Client: The target is an HTH araC/xylS-type domain-containing protein from Eubacteriales.

Target sequence: MPREKEAYRDNLEALKSFLHGKYKDNRHLMTIKDVCEYLGRSFDYVQKHYNIDKKGISIETFARNLS

Starting antibody Fv: VH: QVQLQESGPGLVKPSETLSLTCTVSGGSSDFDSGSFGWIRQPPGKGLEWIGSIYLSDYTEYNPSLKSRVTISVDTSKNQFSLKMNSMTAADTAVYYCARGRDDDDDDDDDSSPGGLAYWGQGTLVTVSS VL: QSALTQPPSVSGAPGQRVAISCTGSSANISGENDVHWYQQLPRTAPKLLIYGNSKRPSGVPDRFSGSQSGTSASLVITGLQPEDEADYFCQSHDSALRARVFGTGTKVTVL

Consultant: All the structures and binding changes discussed here are computational predictions, not experimental observations.

Client: Numbering each chain sequentially, what happens with heavy Pro113Leu, light Glu32Arg and light Asp34Asn?

Consultant: This variant is predicted to bind more weakly than the start, which remains the current lead. Light Asp34 forms a salt bridge with target Lys48, whereas neutral Asn has no steady partner. The antibody also sits differently: heavy 113 leaves target Asp44, Gln47 and Lys48 for Leu29, and light 32 moves from target His49 to Tyr23. Losing the charge pair may contribute, but no replacement is isolated.

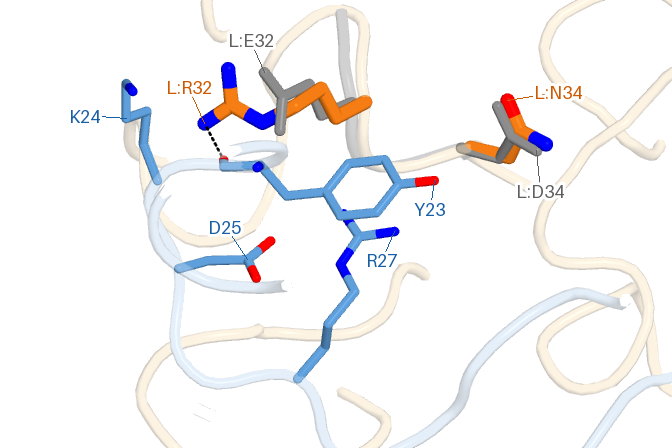
Light Glu32Arg and Asp34Asn near target Tyr23 and Lys24, with the old binder laid onto the new pose, old side chains gray, new ones orange and target residues blue. These views use one predicted model apiece and draw its polar contacts as dashes; a bond that most other predictions lack is treated as absent in the text.

Client: What about light Arg98Lys?

Consultant: It is predicted to bind more tightly and becomes the current lead. Lys keeps the positive charge and the contacts with target Arg41 and Ser42, and also reaches Gly40. Its slimmer tip may suit this loop better, although heavy Glu60 stops packing against target Phe43 and light His93 leaves target Tyr45.

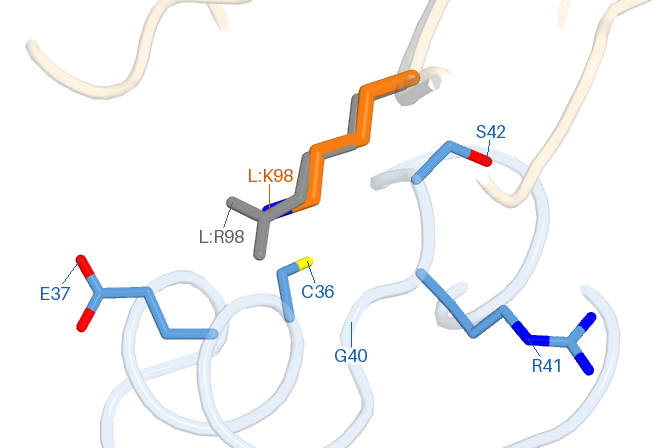
Light Arg98Lys beside target Gly40, Arg41 and Ser42.

Client: How does heavy Tyr54Gly fare?

Consultant: The variant is predicted to bind far more weakly than the current lead. Tyr rests against target Phe43, and with Gly no reliable binding arrangement emerges. Removing the side chain probably uncovers that hydrophobic ring and may loosen the heavy CDR2 loop.

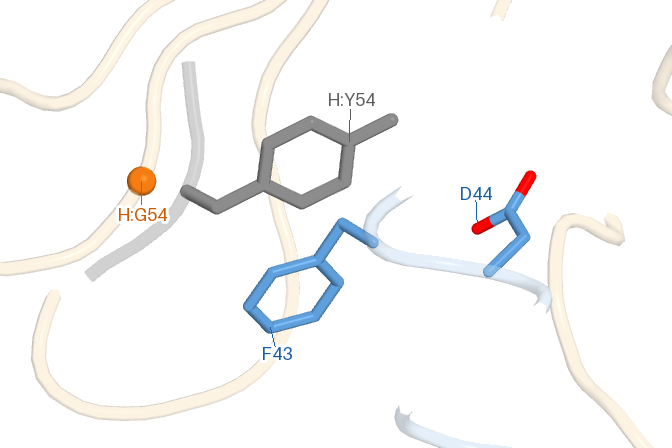
Heavy Tyr54Gly laid onto the earlier pose, near target Phe43 and Asp44.

Client: And heavy Tyr54Ile and Gly114Arg with light Ser95Asp?

Consultant: That combination is predicted to bind more weakly. Heavy Ile54 still meets target Phe43, and light Asp95 turns a hydrogen bond with target Arg41 into a salt bridge. However, heavy Leu55 and Tyr58 both lose target Phe43, and heavy Arg114 finds no steady partner where Gly grazes target Asp44. Poorer coverage of the ring may outweigh the new charge pair.

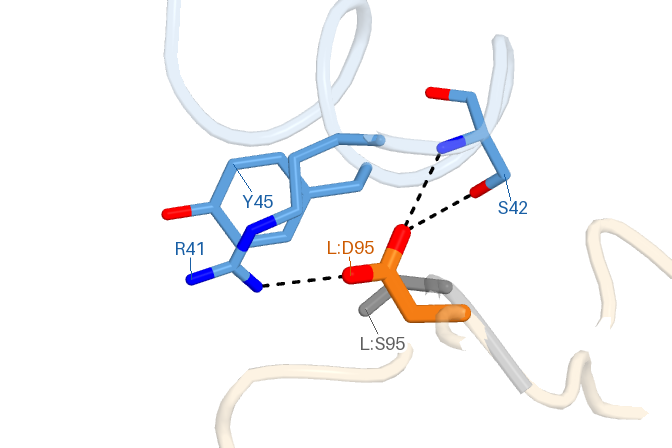
Light Ser95Asp with target Arg41, Ser42 and Tyr45.

Client: What if light Ser95Asp comes with heavy Gly114Asp?

Consultant: Then the antibody is predicted to bind far more weakly. Light Asp95 again bridges to target Arg41, but heavy Asp114 puts a negative charge near target Asp44, and neighbouring heavy Pro113 loses target Asp44 and Lys48. Repulsion that displaces heavy CDR3 is a plausible cause, though neither replacement appears alone.

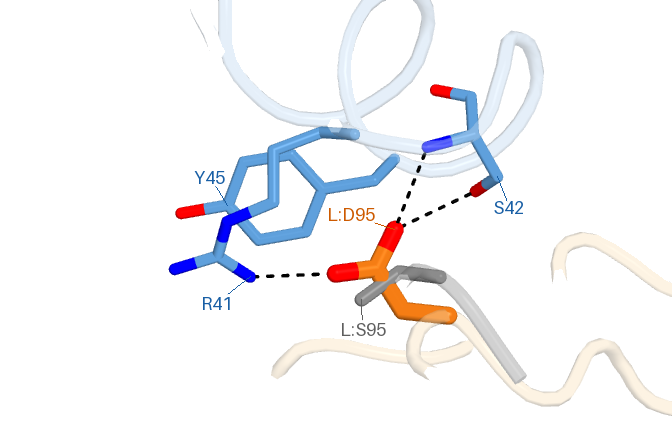
Light Ser95Asp alongside target Arg41, Ser42 and Tyr45.

Client: What do heavy Tyr54Glu and light His93Leu do?

Consultant: This variant is predicted to bind much more weakly. Heavy Glu54 still touches target Phe43 but brings a like charge near target Asp44. Light Leu93 lies against target Asp44 and Tyr45, yet cannot make the hydrogen bond that His makes to target Ser42. Light Ser95 also loses its bonds to target Arg41 and Ser42. Both repulsion and lost polar contacts could matter.

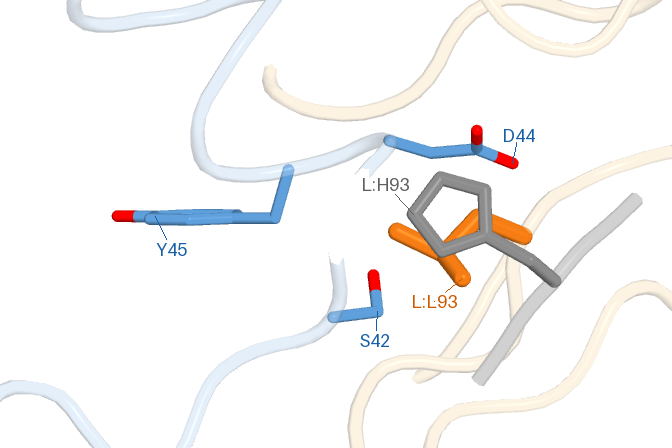
Light His93Leu near target Ser42, Asp44 and Tyr45.

Client: How about heavy Tyr54Leu with heavy Leu55Ile?

Consultant: The pair is predicted to bind far more weakly. In the current lead, both positions touch target Phe43, and heavy Leu55 also meets target Ile32. The variant has no dependable pose, so contacts cannot explain the result. Both new side chains are hydrophobic, which suggests that shape matters too.

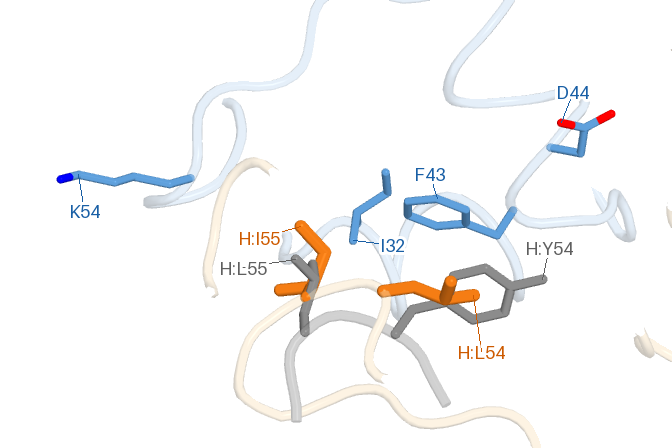
Heavy Tyr54Leu and Leu55Ile with target Ile32 and Phe43.

Client: And light Asp34Ser with light Asp94Tyr?

Consultant: It is predicted to bind far more weakly, with no trustworthy placement on the target. Ser cannot reproduce the salt bridge from light Asp34 to target Lys48, while Tyr adds bulk where light Asp94 only brushes target Ser42. Either could be responsible, though the result fits the earlier variant that removes this salt bridge.

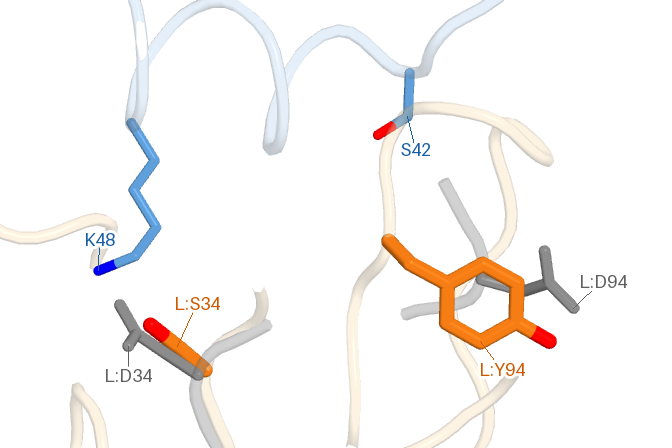
Light Asp34Ser and Asp94Tyr laid onto the earlier pose, near target Ser42 and Lys48.

Client: What comes of heavy Leu55Phe with light His93Glu and Lys98Ile?

Consultant: This variant is predicted to bind more tightly, and all three replacements enter the current lead. Heavy Phe55 keeps target Ile32 and Phe43 and adds target Lys54, while heavy Glu60 packs against target Phe43 again. Light Glu93 preserves the hydrogen bond to target Ser42. Light Ile98 touches only that serine, and light Ser95 loses target Arg41, Ser42 and Tyr45. Broader aromatic packing may offset those losses, but the credit cannot be divided.

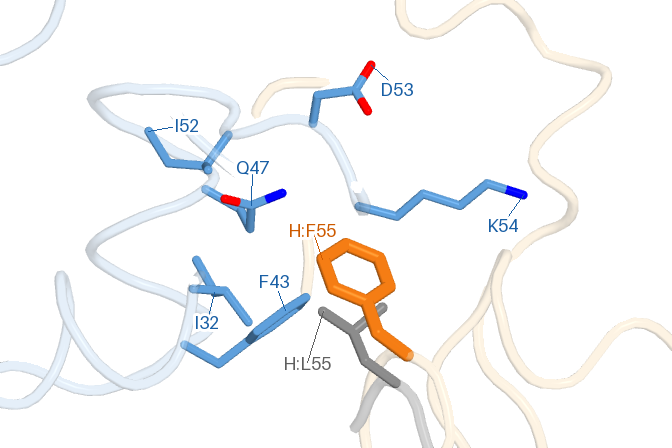
Heavy Leu55Phe among target Ile32, Phe43 and Lys54.

Client: From there, what does heavy Tyr54Met do?

Consultant: Predicted binding is about the same, so the current lead keeps Tyr. Met also lies against target Phe43, suggesting that a flexible hydrophobic chain can stand in for the ring. Target Lys54 switches its salt bridge from heavy Asp30 to heavy Asp32.

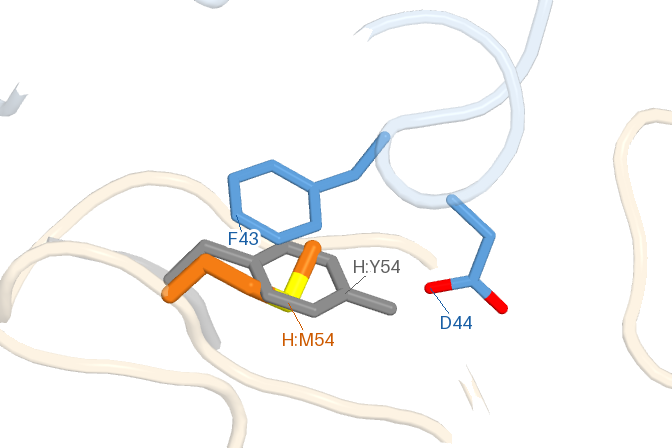
Heavy Tyr54Met beside target Phe43 and Asp44.

Client: And light Glu93Gln?

Consultant: It is predicted to bind about as tightly, and Glu stays. Gln shifts its packing from target Ser42 to Asp44 but retains the hydrogen bond to the serine. That bond seems more relevant here than the negative charge.

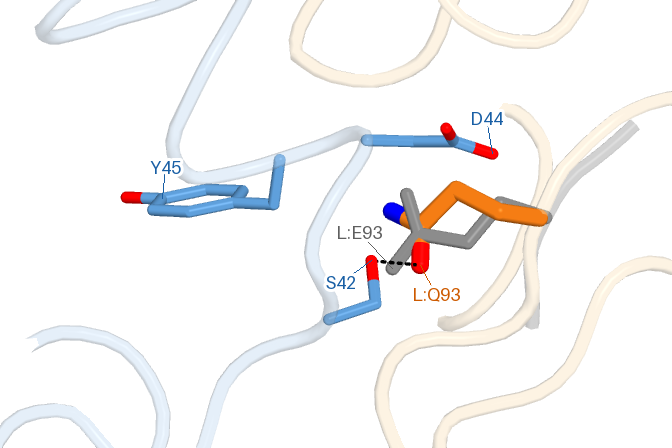
Light Glu93Gln with target Ser42, Asp44 and Tyr45.

Client: What about heavy Phe55Arg, Tyr58Ser and Ser111Met?

Consultant: Together they are predicted to make the antibody bind far more weakly. Heavy Arg55 keeps target Ile32 and Lys54 but loses Phe43. Heavy Tyr58 spans target Ile32, Lys33, Cys36 and Phe43, whereas small Ser reaches only Lys33. Light Glu93 also ends up near the like charge of target Asp44. Heavy Met111 gains packing against target Gln47 and Asn51, apparently too little to replace the aromatic rings.

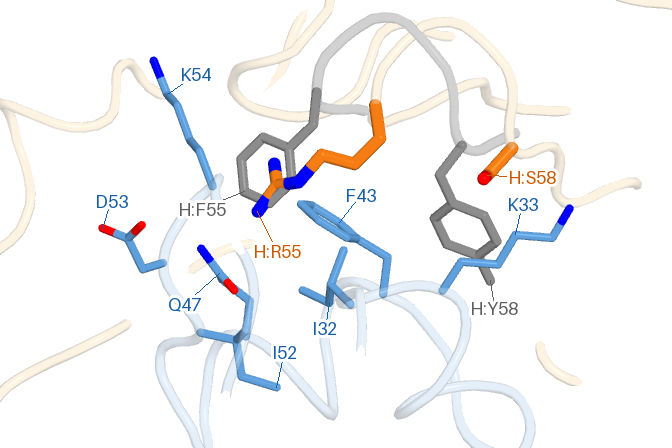
Heavy Phe55Arg and Tyr58Ser near target Ile32, Lys33, Phe43 and Lys54.

Client: How does heavy Tyr54Ile behave alone?

Consultant: Predicted binding is essentially unchanged, and Tyr is retained. Ile maintains the contact with target Phe43. Heavy Tyr58 loses that ring, but heavy Ser35 picks it up and heavy Phe55 gains target Ile52. The neighbours appear able to repack around a branched hydrophobic residue, at least in this background.

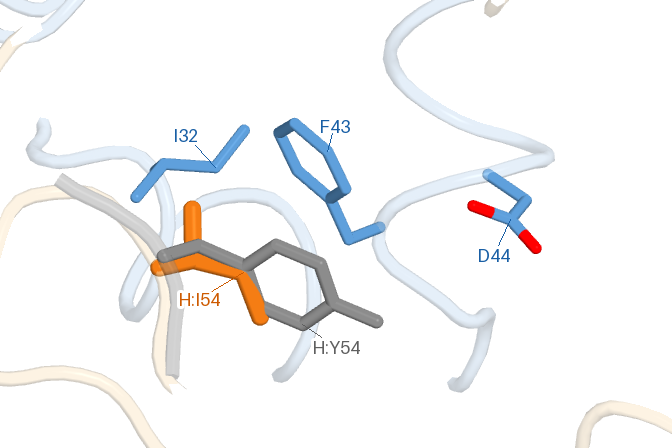
Heavy Tyr54Ile with target Ile32, Phe43 and Asp44.

Client: And heavy Tyr58Trp?

Consultant: This variant is predicted to bind far more weakly. Trp keeps target Lys33 and Cys36 and reaches Glu37, but gives up target Ile32 and Phe43. The larger ring probably cannot settle against those hydrophobic residues as Tyr does, so being aromatic is not enough.

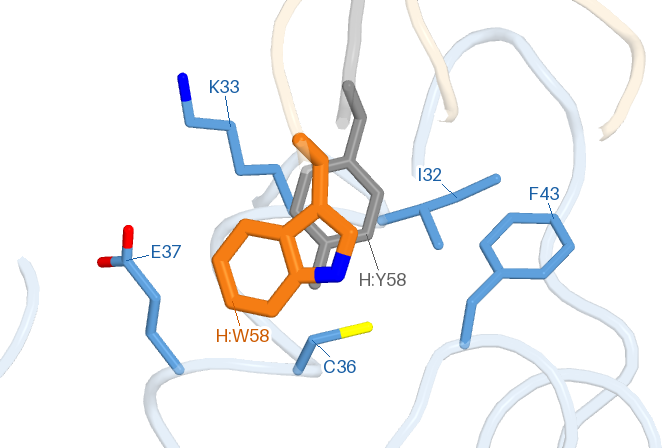
Heavy Tyr58Trp near target Ile32, Lys33, Cys36, Glu37 and Phe43.

Client: What happens with heavy Ser33Asp and Gly34Leu?

Consultant: The variant is predicted to bind more tightly, and both replacements join the current lead. Neither original residue has a steady target contact. Heavy Asp33 now rests against target Lys54 and forms a salt bridge with it, as heavy Asp30 does. That pairing is the likeliest explanation, although heavy Leu34, still without a steady contact, could help shape the loop.

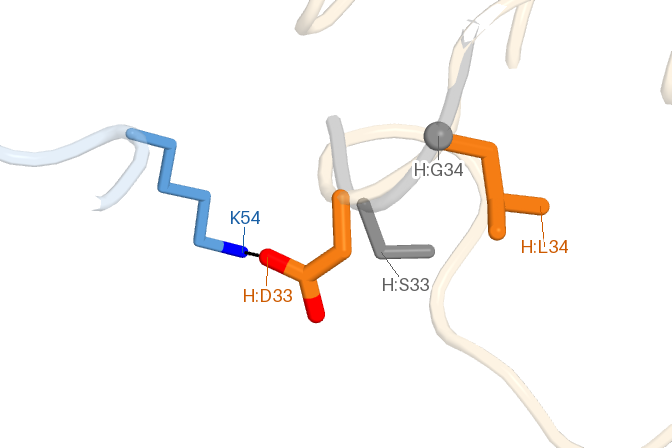
Heavy Ser33Asp and Gly34Leu with target Lys54.

Client: How do heavy Tyr54Arg and Tyr58Phe fare?

Consultant: With both, the antibody is predicted to bind much more weakly. Heavy Arg54 still touches target Phe43, but places a charge beside a hydrophobic patch. Heavy Phe58 lacks the hydroxyl and loses target Ile32. Heavy Phe55 also leaves target Asp53, and heavy Glu60 leaves target Ser42, suggesting a poorer fit across the loop from either or both replacements.

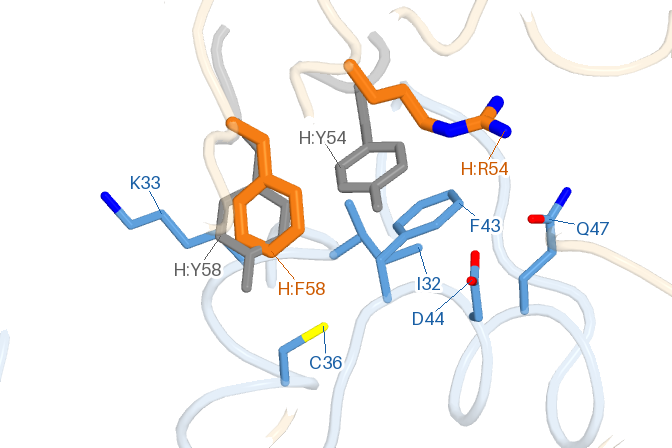
Heavy Tyr54Arg and Tyr58Phe near target Ile32, Lys33, Cys36 and Phe43.

Client: And heavy Asp33Trp with heavy Tyr54Trp?

Consultant: That variant is predicted to bind far more weakly. Heavy Trp33 touches target Ile32, Asp53 and Lys54 but forfeits the salt bridge. Heavy Trp54 keeps target Phe43, while heavy Phe55 loses target Asp53 and Lys54, and heavy Tyr58 loses target Ile32. The bulky rings may crowd out well-placed neighbours.

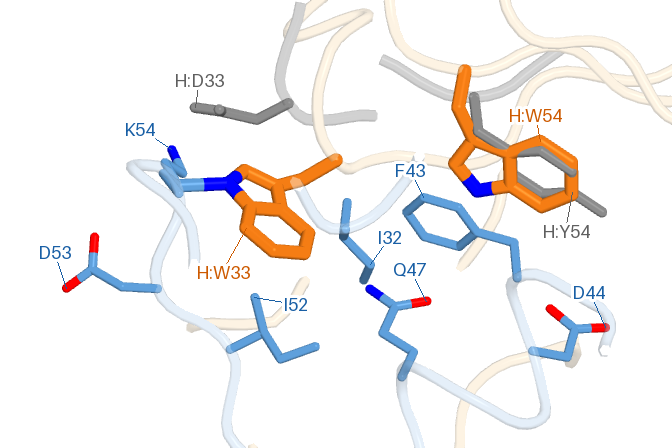
Heavy Asp33Trp and Tyr54Trp near target Ile32, Phe43, Asp53 and Lys54, with the old binder laid onto the new pose.

Client: Which design is best overall?

Consultant: The one carrying heavy Ser33Asp, Gly34Leu and Leu55Phe with light His93Glu and Arg98Ile, the last by way of Lys. It is predicted to bind far more tightly than the start, with a confidently modelled interface.

Final design: VH: QVQLQESGPGLVKPSETLSLTCTVSGGSSDFDDLSFGWIRQPPGKGLEWIGSIYFSDYTEYNPSLKSRVTISVDTSKNQFSLKMNSMTAADTAVYYCARGRDDDDDDDDDSSPGGLAYWGQGTLVTVSS VL: QSALTQPPSVSGAPGQRVAISCTGSSANISGENDVHWYQQLPRTAPKLLIYGNSKRPSGVPDRFSGSQSGTSASLVITGLQPEDEADYFCQSEDSALIARVFGTGTKVTVL

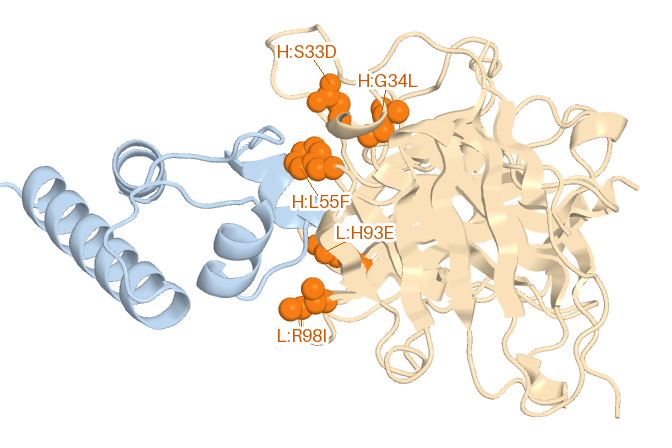
The whole final complex, with the target pale blue, the binder pale orange and side chains that differ from the start as orange spheres.

Client: What does this target want from a binder?

Consultant: The predictions favor close hydrophobic packing around target Ile32 and Phe43, supplied by heavy Phe55, heavy Tyr58 and a sizeable side chain at heavy 54, where Tyr, Met and Ile perform alike beside Phe55. Heavy Glu60 adds a hydrogen bond to the backbone of target Phe43, and heavy Pro113 lies along the target helix at Asp44, Gln47 and Lys48.

Around that core, they favor complementary charges: heavy Asp30 and Asp33 for target Lys54, light Asp34 for target Lys48, light Glu32 for target Arg41, and light Arg100 for target Asp44. Target Ser42 suits a hydrogen-bonding Glu or Gln at light 93, with light Ile98 alongside.

They argue most directly against Gly at heavy 54 and Trp at heavy 58. Less certainly, since those replacements come in combinations, they discourage acids at heavy 54 or 114 near target Asp44, stripping or crowding the aromatic cluster, and giving up the salt bridges to target Lys48 and Lys54.